Engineer: The surface this antibody Fv covers spans strands, loops and helical residues of a bacterial CENP-V/GFA domain-containing protein.

The target sequence is: MTLKTHSGSCHCGAVRFTADVDIAEGTIKCNCSSCTKARSWLLFVPADRFHLVTDSASQATYQWTPPGRIEPTIQFHFCKICGIRTPGRGELQAMGGAFYAVQVPLLDDIDPEELAAAPTQYVDGRHDRFDQQPSDIRFL

The starting Fv is: VH: QVQLKQSGPGLVQPSQSLSITCTVSGFLLSIYSVHWVRQSPGKGLEWLGVIYRFGRTSYNTPFTSRLSINKDNSKSQVFFKMNSLQSNDTAIYYCARGHTFLNVVNGYWGQGTLVTVSA VL: DILLTQSPVILSVSPGERVSFSCRASQSVGDDLHWYQQRTNGSPRLLIKYADDLEDGIPSRFSGSGSGTDFTLSINSVESEDIADYYCQQTRSTPLTFGAGTKLELK

How do they meet?

Analyst: Every structure and binding outcome here is a computed prediction, with no assay behind it. Numbering runs sequentially along each chain, without an antibody scheme. VH Phe54 and Phe101 lie on a hydrophobic patch around target Phe44 and Met95, while VL meets polar target residues Gln93, Arg129 and Gln132.

Engineer: Does VH I31F/R56K make the Fv bind better?

Analyst: Yes, predicted binding goes up, making this the current lead. In CDR-H1, Phe31 keeps isoleucine's contacts with target Ile28 and Gln121 and adds Gly26 and Thr27. In CDR-H2, Lys56 loses arginine's hydrogen bond to the target Gly96 backbone. The ring's wider coverage plausibly helps, though neither mutation is isolated.

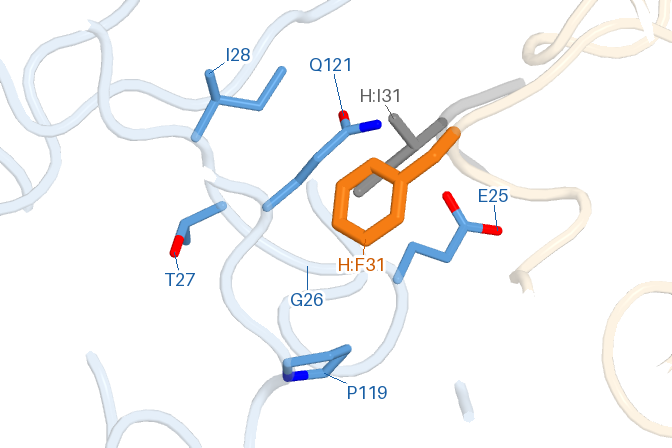
VH I31F near target Gly26, Thr27, Ile28 and Gln121, with the old side chain gray, the new orange and target residues blue. Throughout, dashed lines are the polar contacts of just the one model drawn; the description keeps to bonds found in a majority of the models.

Engineer: Is binding diminished in the VL L96F variant?

Analyst: No, it is predicted to stay about level, so the lead stands. The larger CDR-L3 side chain reaches target Gln93, which leucine does not steadily touch, but VL Thr94 loses its hydrogen bond there. The changes may cancel.

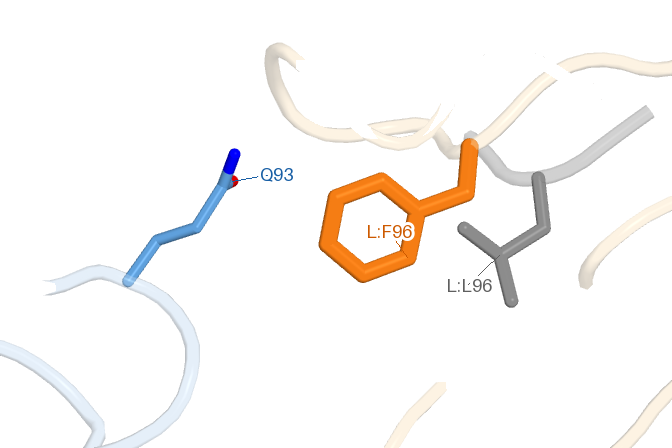
VL L96F beside target Gln93.

Engineer: Is VL S93N an upgrade or a downgrade?

Analyst: Neither; it is a predicted sideways move and is not kept. Neither serine nor asparagine at this CDR-L3 position holds a lasting target contact.

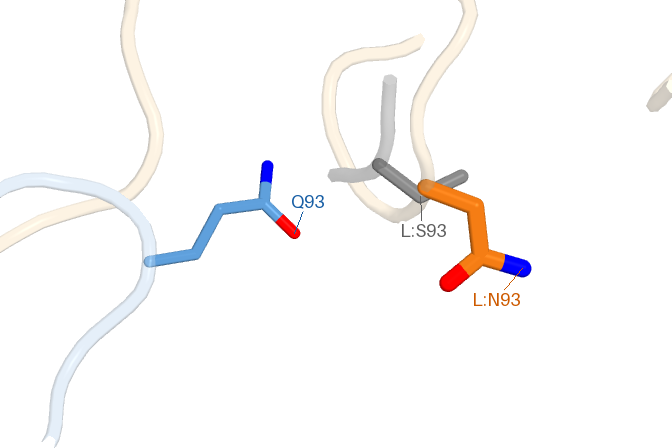
VL S93N with target Gln93.

Engineer: Does VH F54W/F101D improve binding?

Analyst: No, modelled binding is far worse. Trp54 in CDR-H2 retains most of phenylalanine's contacts, but Asp101 in CDR-H3 loses target Ile74, Leu92, Phe99 and Phe130, keeping only Phe44 and Met95. A short, charged side chain probably suits this greasy surface poorly, though both mutations may contribute.

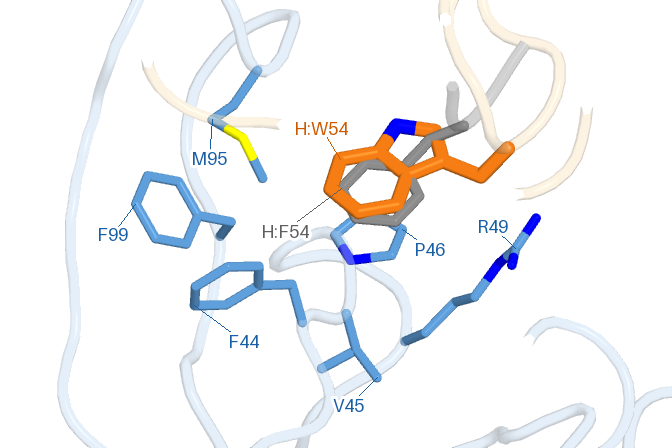
VH F54W against target Phe44, Val45, Pro46 and Met95.

Engineer: Does VH F31L/G98A/N106P weaken binding?

Analyst: No, computed binding is about the same, and the lead stays. VH Leu31 keeps target Ile28 and Gln121 but gives up Gly26 and Thr27. Positions 98 and 106 in CDR-H3 have no stable target contact before or after. Gains elsewhere, including VH Thr100 against target Phe130, may compensate.

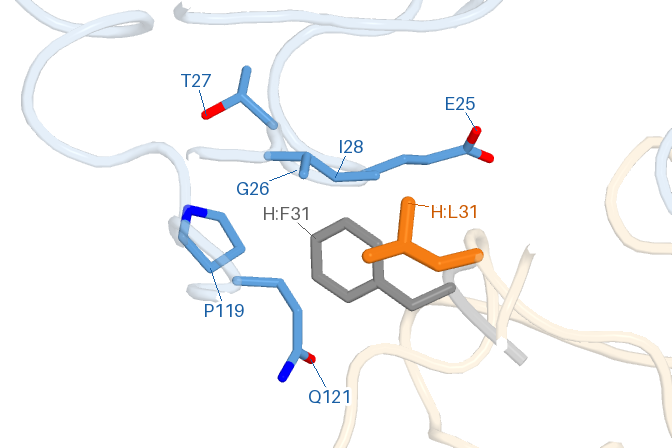
VH F31L near target Gly26, Thr27, Ile28 and Gln121.

Engineer: Is VL T94D a step up or down?

Analyst: Neither, in the predictions, and it is set aside. Aspartate in CDR-L3 hydrogen-bonds to target Gln93 as threonine does, so the charge appears to add little.

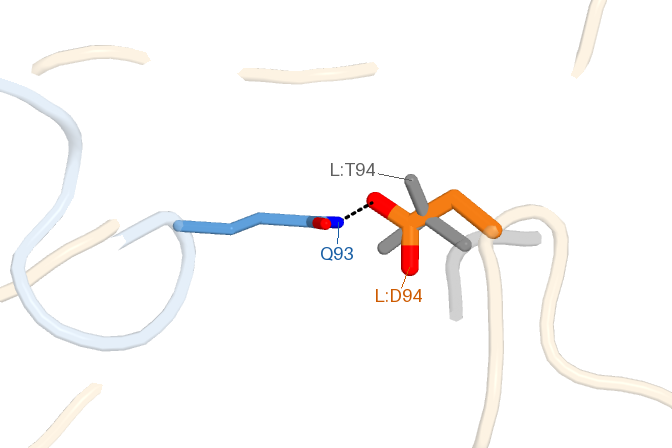
VL T94D beside target Gln93.

Engineer: Does the VH F31D/T100V variant bind better?

Analyst: No, it is predicted to bind far worse. In the lead, VH Phe31 covers target Gly26 through Ile28 and Gln121, while VH Thr100 only grazes target Ala94 and Met95. The variant cannot be placed reliably, so its contacts offer no explanation. Trading the ring for a charge is one possible cause.

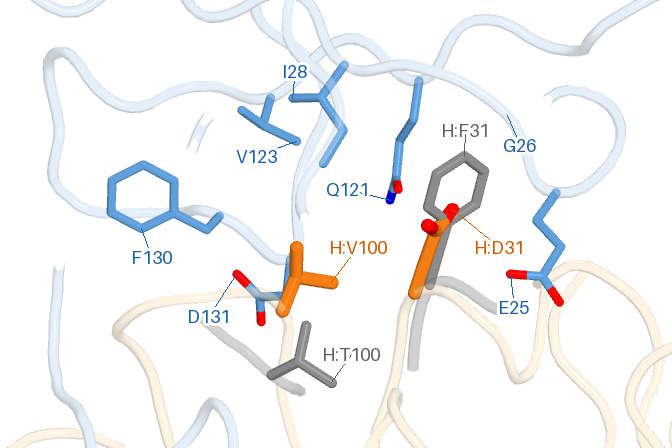
VH F31D/T100V with target Ile28, Gln121, Phe130 and Asp131.

Engineer: Is binding diminished with VH Y52P/K56F/V105I?

Analyst: Yes, predicted binding falls sharply. In CDR-H2, Pro52 loses tyrosine's contact with target Gln93, and Phe56, like lysine, merely brushes target Gly96. Ile105 in CDR-H3 loses valine's contact with target Asp131. The Fv also shifts, perhaps because proline constrains the loop, but the three effects cannot be separated.

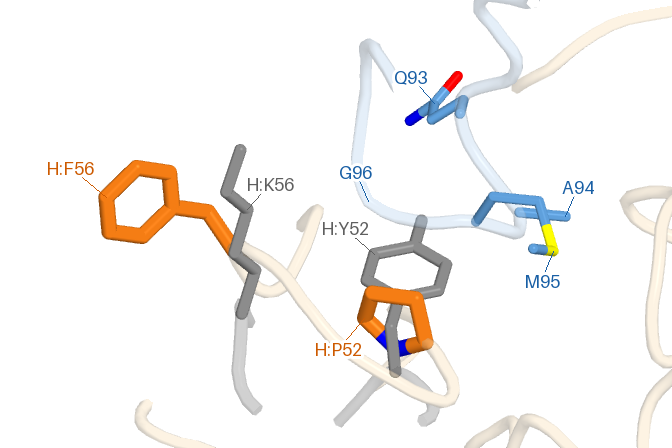
VH Y52P/K56F beside target Gln93, Ala94, Met95 and Gly96.

Engineer: Is VH S33V an upgrade or a downgrade?

Analyst: A predicted upgrade, and it becomes the current lead. Serine at this CDR-H1 position has no steady partner, whereas valine rests against target Ala94, a reasonable match of small nonpolar groups. The Fv repositions, bringing VH Thr100 onto target Phe130 and VH Phe101 onto target Val123, so some benefit may be indirect.

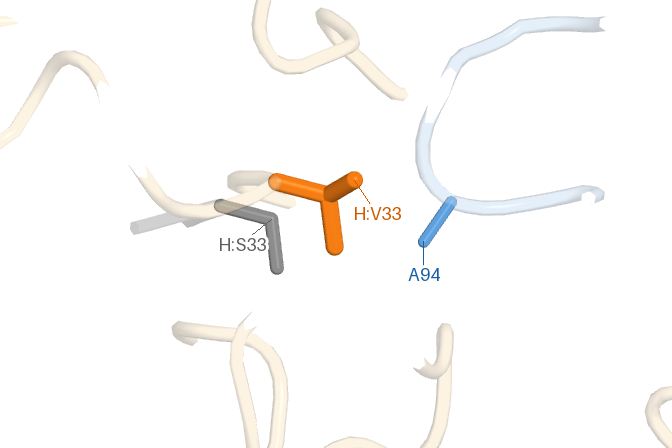
VH S33V beside target Ala94.

Engineer: Does VH F54K/L102R strengthen binding?

Analyst: No, computed binding is much weaker. VH Lys54 forms a salt bridge with target Glu25 but abandons Phe44, Val45 and Met95. VH Arg102 trades leucine's contact with target Phe130 for a salt bridge to Asp128, close to the target's positive Arg69 and Arg129. The pose moves, and lost packing and repulsion probably outweigh the new bridges.

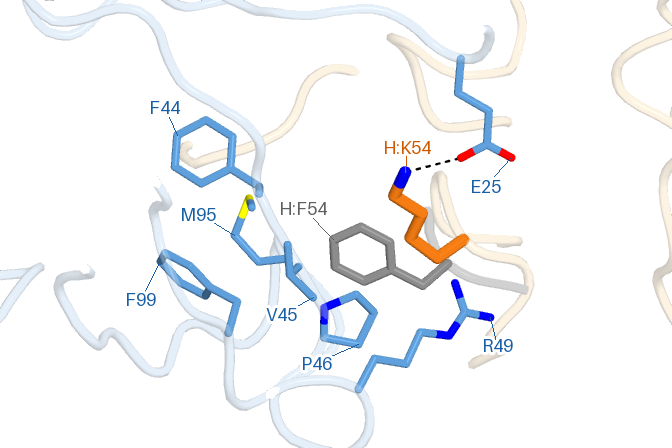
VH F54K with target Glu25, Phe44, Pro46 and Met95.

Engineer: Is binding reduced in the VH Y32H/F54S variant?

Analyst: Yes, greatly, according to the prediction. In the lead, VH Tyr32 hydrogen-bonds to target Gln121 and VH Phe54 covers the hydrophobic patch. Serine is probably too small and polar to replace that ring, but the variant's placement is too uncertain to show what is lost.

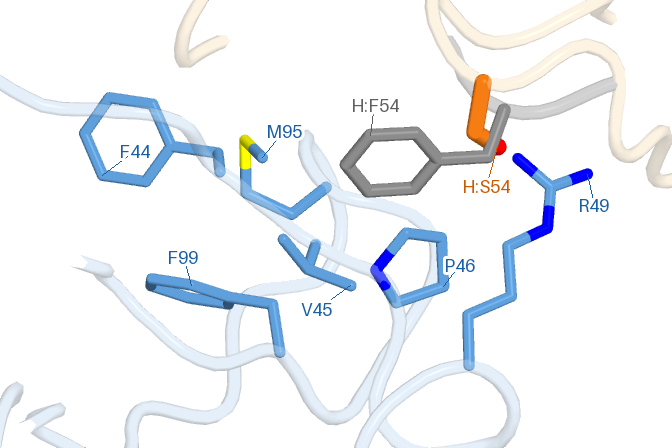
VH F54S with target Phe44, Val45, Pro46 and Met95.

Engineer: Is VH F31Y/K56D a step up or down?

Analyst: A large predicted step down. VH Tyr31 gains a hydrogen bond to the target Thr27 backbone but loses Ile28, and VH Asp56 loses lysine's light touch on target Gly96. These modest changes do not readily explain so large a drop.

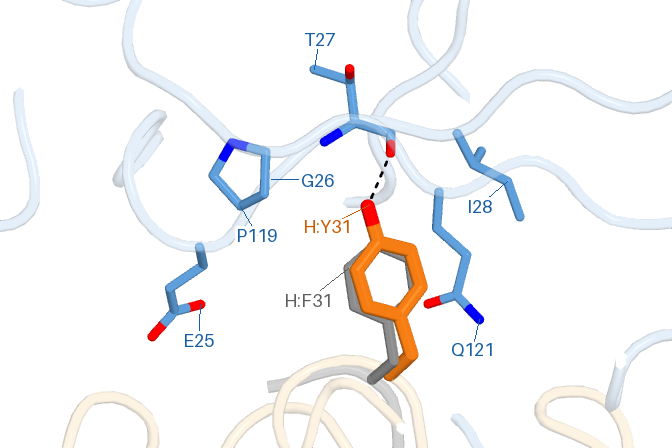
VH F31Y near target Gly26, Thr27, Ile28 and Gln121.

Engineer: Does VH F54W alone make binding better?

Analyst: No, modelled binding is worse. Tryptophan keeps target Phe44, Val45, Pro46 and Met95 and adds Phe99, but the backbone hydrogen bond to target Arg49 disappears, and VH Val33 leaves target Ala94. The bulkier ring may disturb the surrounding fit.

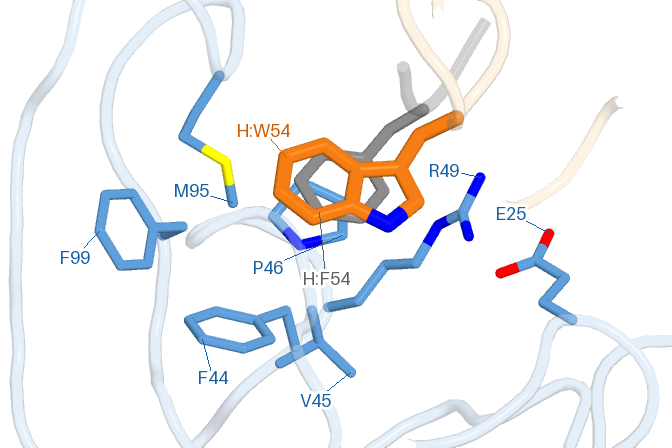
VH F54W with target Phe44, Arg49, Met95 and Phe99.

Engineer: Is binding diminished with VH V33S/VL P95V?

Analyst: Yes, it is predicted to weaken. Restoring VH Ser33 removes the contact with target Ala94, and VH Val104 loses target Gln93 and Ala94. VL position 95 has no stable contact either way. This fits the earlier benefit of VH Val33, although the VL mutation may also matter.

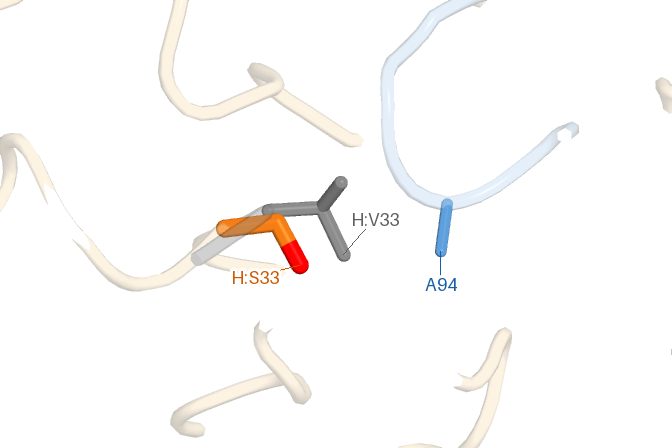
VH V33S beside target Ala94.

Engineer: Is VL R92Q an upgrade or a downgrade?

Analyst: Neither; expected binding is about the same, and the lead is unchanged. Both side chains only skim target Gln93 from CDR-L3, so the positive charge seems dispensable.

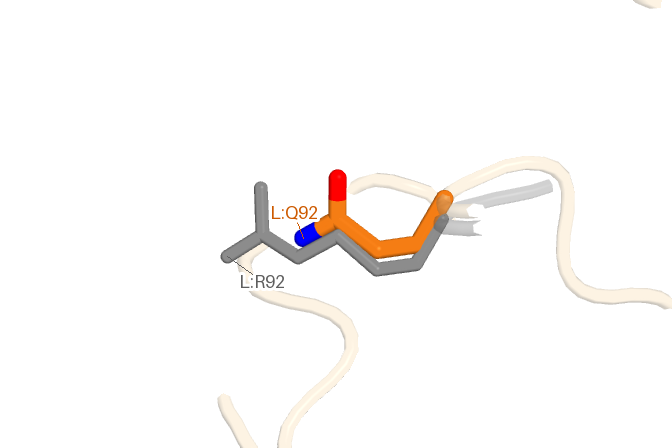
VL R92Q, with no target residue close enough to draw.

Engineer: Does VH F54L/K56E make the Fv bind better?

Analyst: No, it is predicted to bind far worse, so the lead stands. VH Leu54 still rests on target Phe44, Val45, Pro46 and Met95 but loses the backbone hydrogen bond to target Arg49. Where lysine only grazes target Gly96, VH Glu56 brings a negative charge close to target Asp48. That repulsion and the missing aromatic ring may both contribute, though neither mutation is isolated.

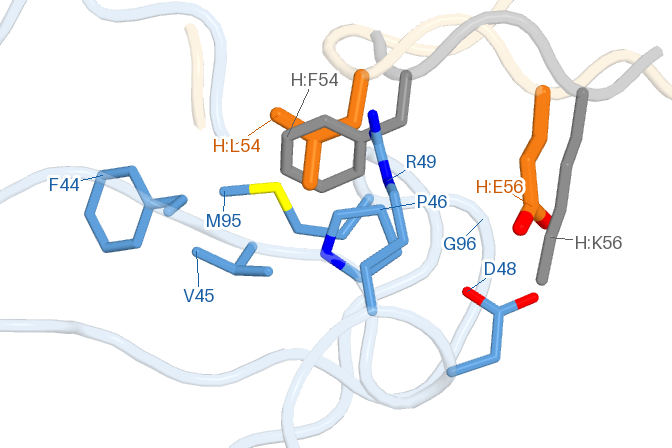
VH F54L/K56E with target Phe44, Pro46, Asp48, Arg49, Met95 and Gly96.

Engineer: Is binding diminished in the variant combining VH R53M/N106P with VL L96F?

Analyst: No, predicted binding rises, and this becomes the current lead. Met53 in CDR-H2 keeps arginine's contacts with target Phe44 and Met95 and adds a backbone-to-backbone hydrogen bond with target Ala94. VH Leu28 also gains target Thr120 and Gln121. VH position 106 still lacks a steady contact, and VL Phe96, like leucine, hardly reaches target Gln93. Removing a charge from the hydrophobic patch is a plausible explanation, but no variant isolates it.

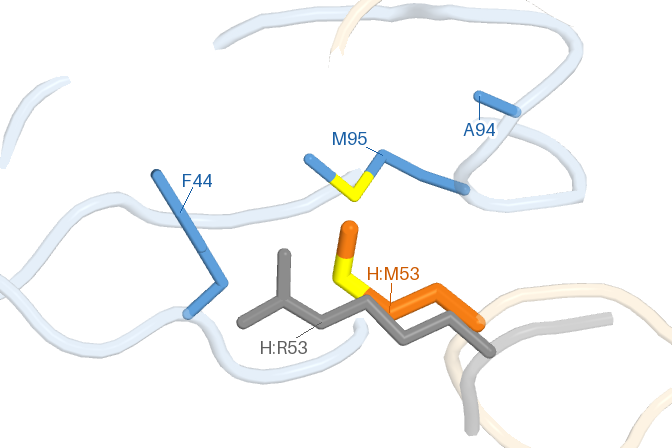
VH R53M against target Phe44, Ala94 and Met95.

Engineer: Which design comes out best overall?

Analyst: That lead, which is predicted to bind far better than the start. It carries VH I31F/S33V/R53M/R56K/N106P and VL L96F.

Its sequence is: VH: QVQLKQSGPGLVQPSQSLSITCTVSGFLLSFYVVHWVRQSPGKGLEWLGVIYMFGKTSYNTPFTSRLSINKDNSKSQVFFKMNSLQSNDTAIYYCARGHTFLNVVPGYWGQGTLVTVSA VL: DILLTQSPVILSVSPGERVSFSCRASQSVGDDLHWYQQRTNGSPRLLIKYADDLEDGIPSRFSGSGSGTDFTLSINSVESEDIADYYCQQTRSTPFTFGAGTKLELK

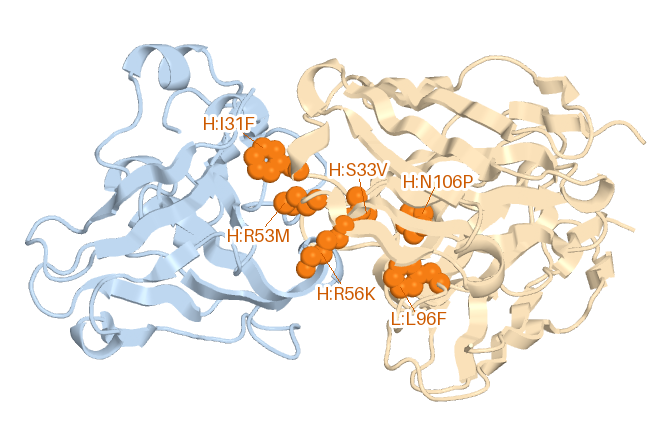
The final complex, with the target pale blue, the binder pale orange and side chains that differ from the start as orange spheres.

Engineer: What does this target want from a binder?

Analyst: The predictions favor well-fitted nonpolar side chains, mostly from VH. Around target Phe44, that means phenylalanine at VH 54 and 101, with methionine at VH 53 in the best combination. They also favor valine at VH 33 against target Ala94, and a hydrophobic residue at VH 31, phenylalanine in the best design, against target Ile28 and Gln121. VL positions near target Gln93 tolerate several substitutions, with no clear gain from any alone.

They disfavor enlarging VH Phe54 to tryptophan. Variants with charges at VH 31, 54, 101 or 102, tyrosine at VH 31, proline at VH 52, smaller residues at VH 54 or acids at VH 56 also fare poorly, though always alongside other mutations. Overall, the predictions favor preserving the hydrophobic fit over trading it for new salt bridges.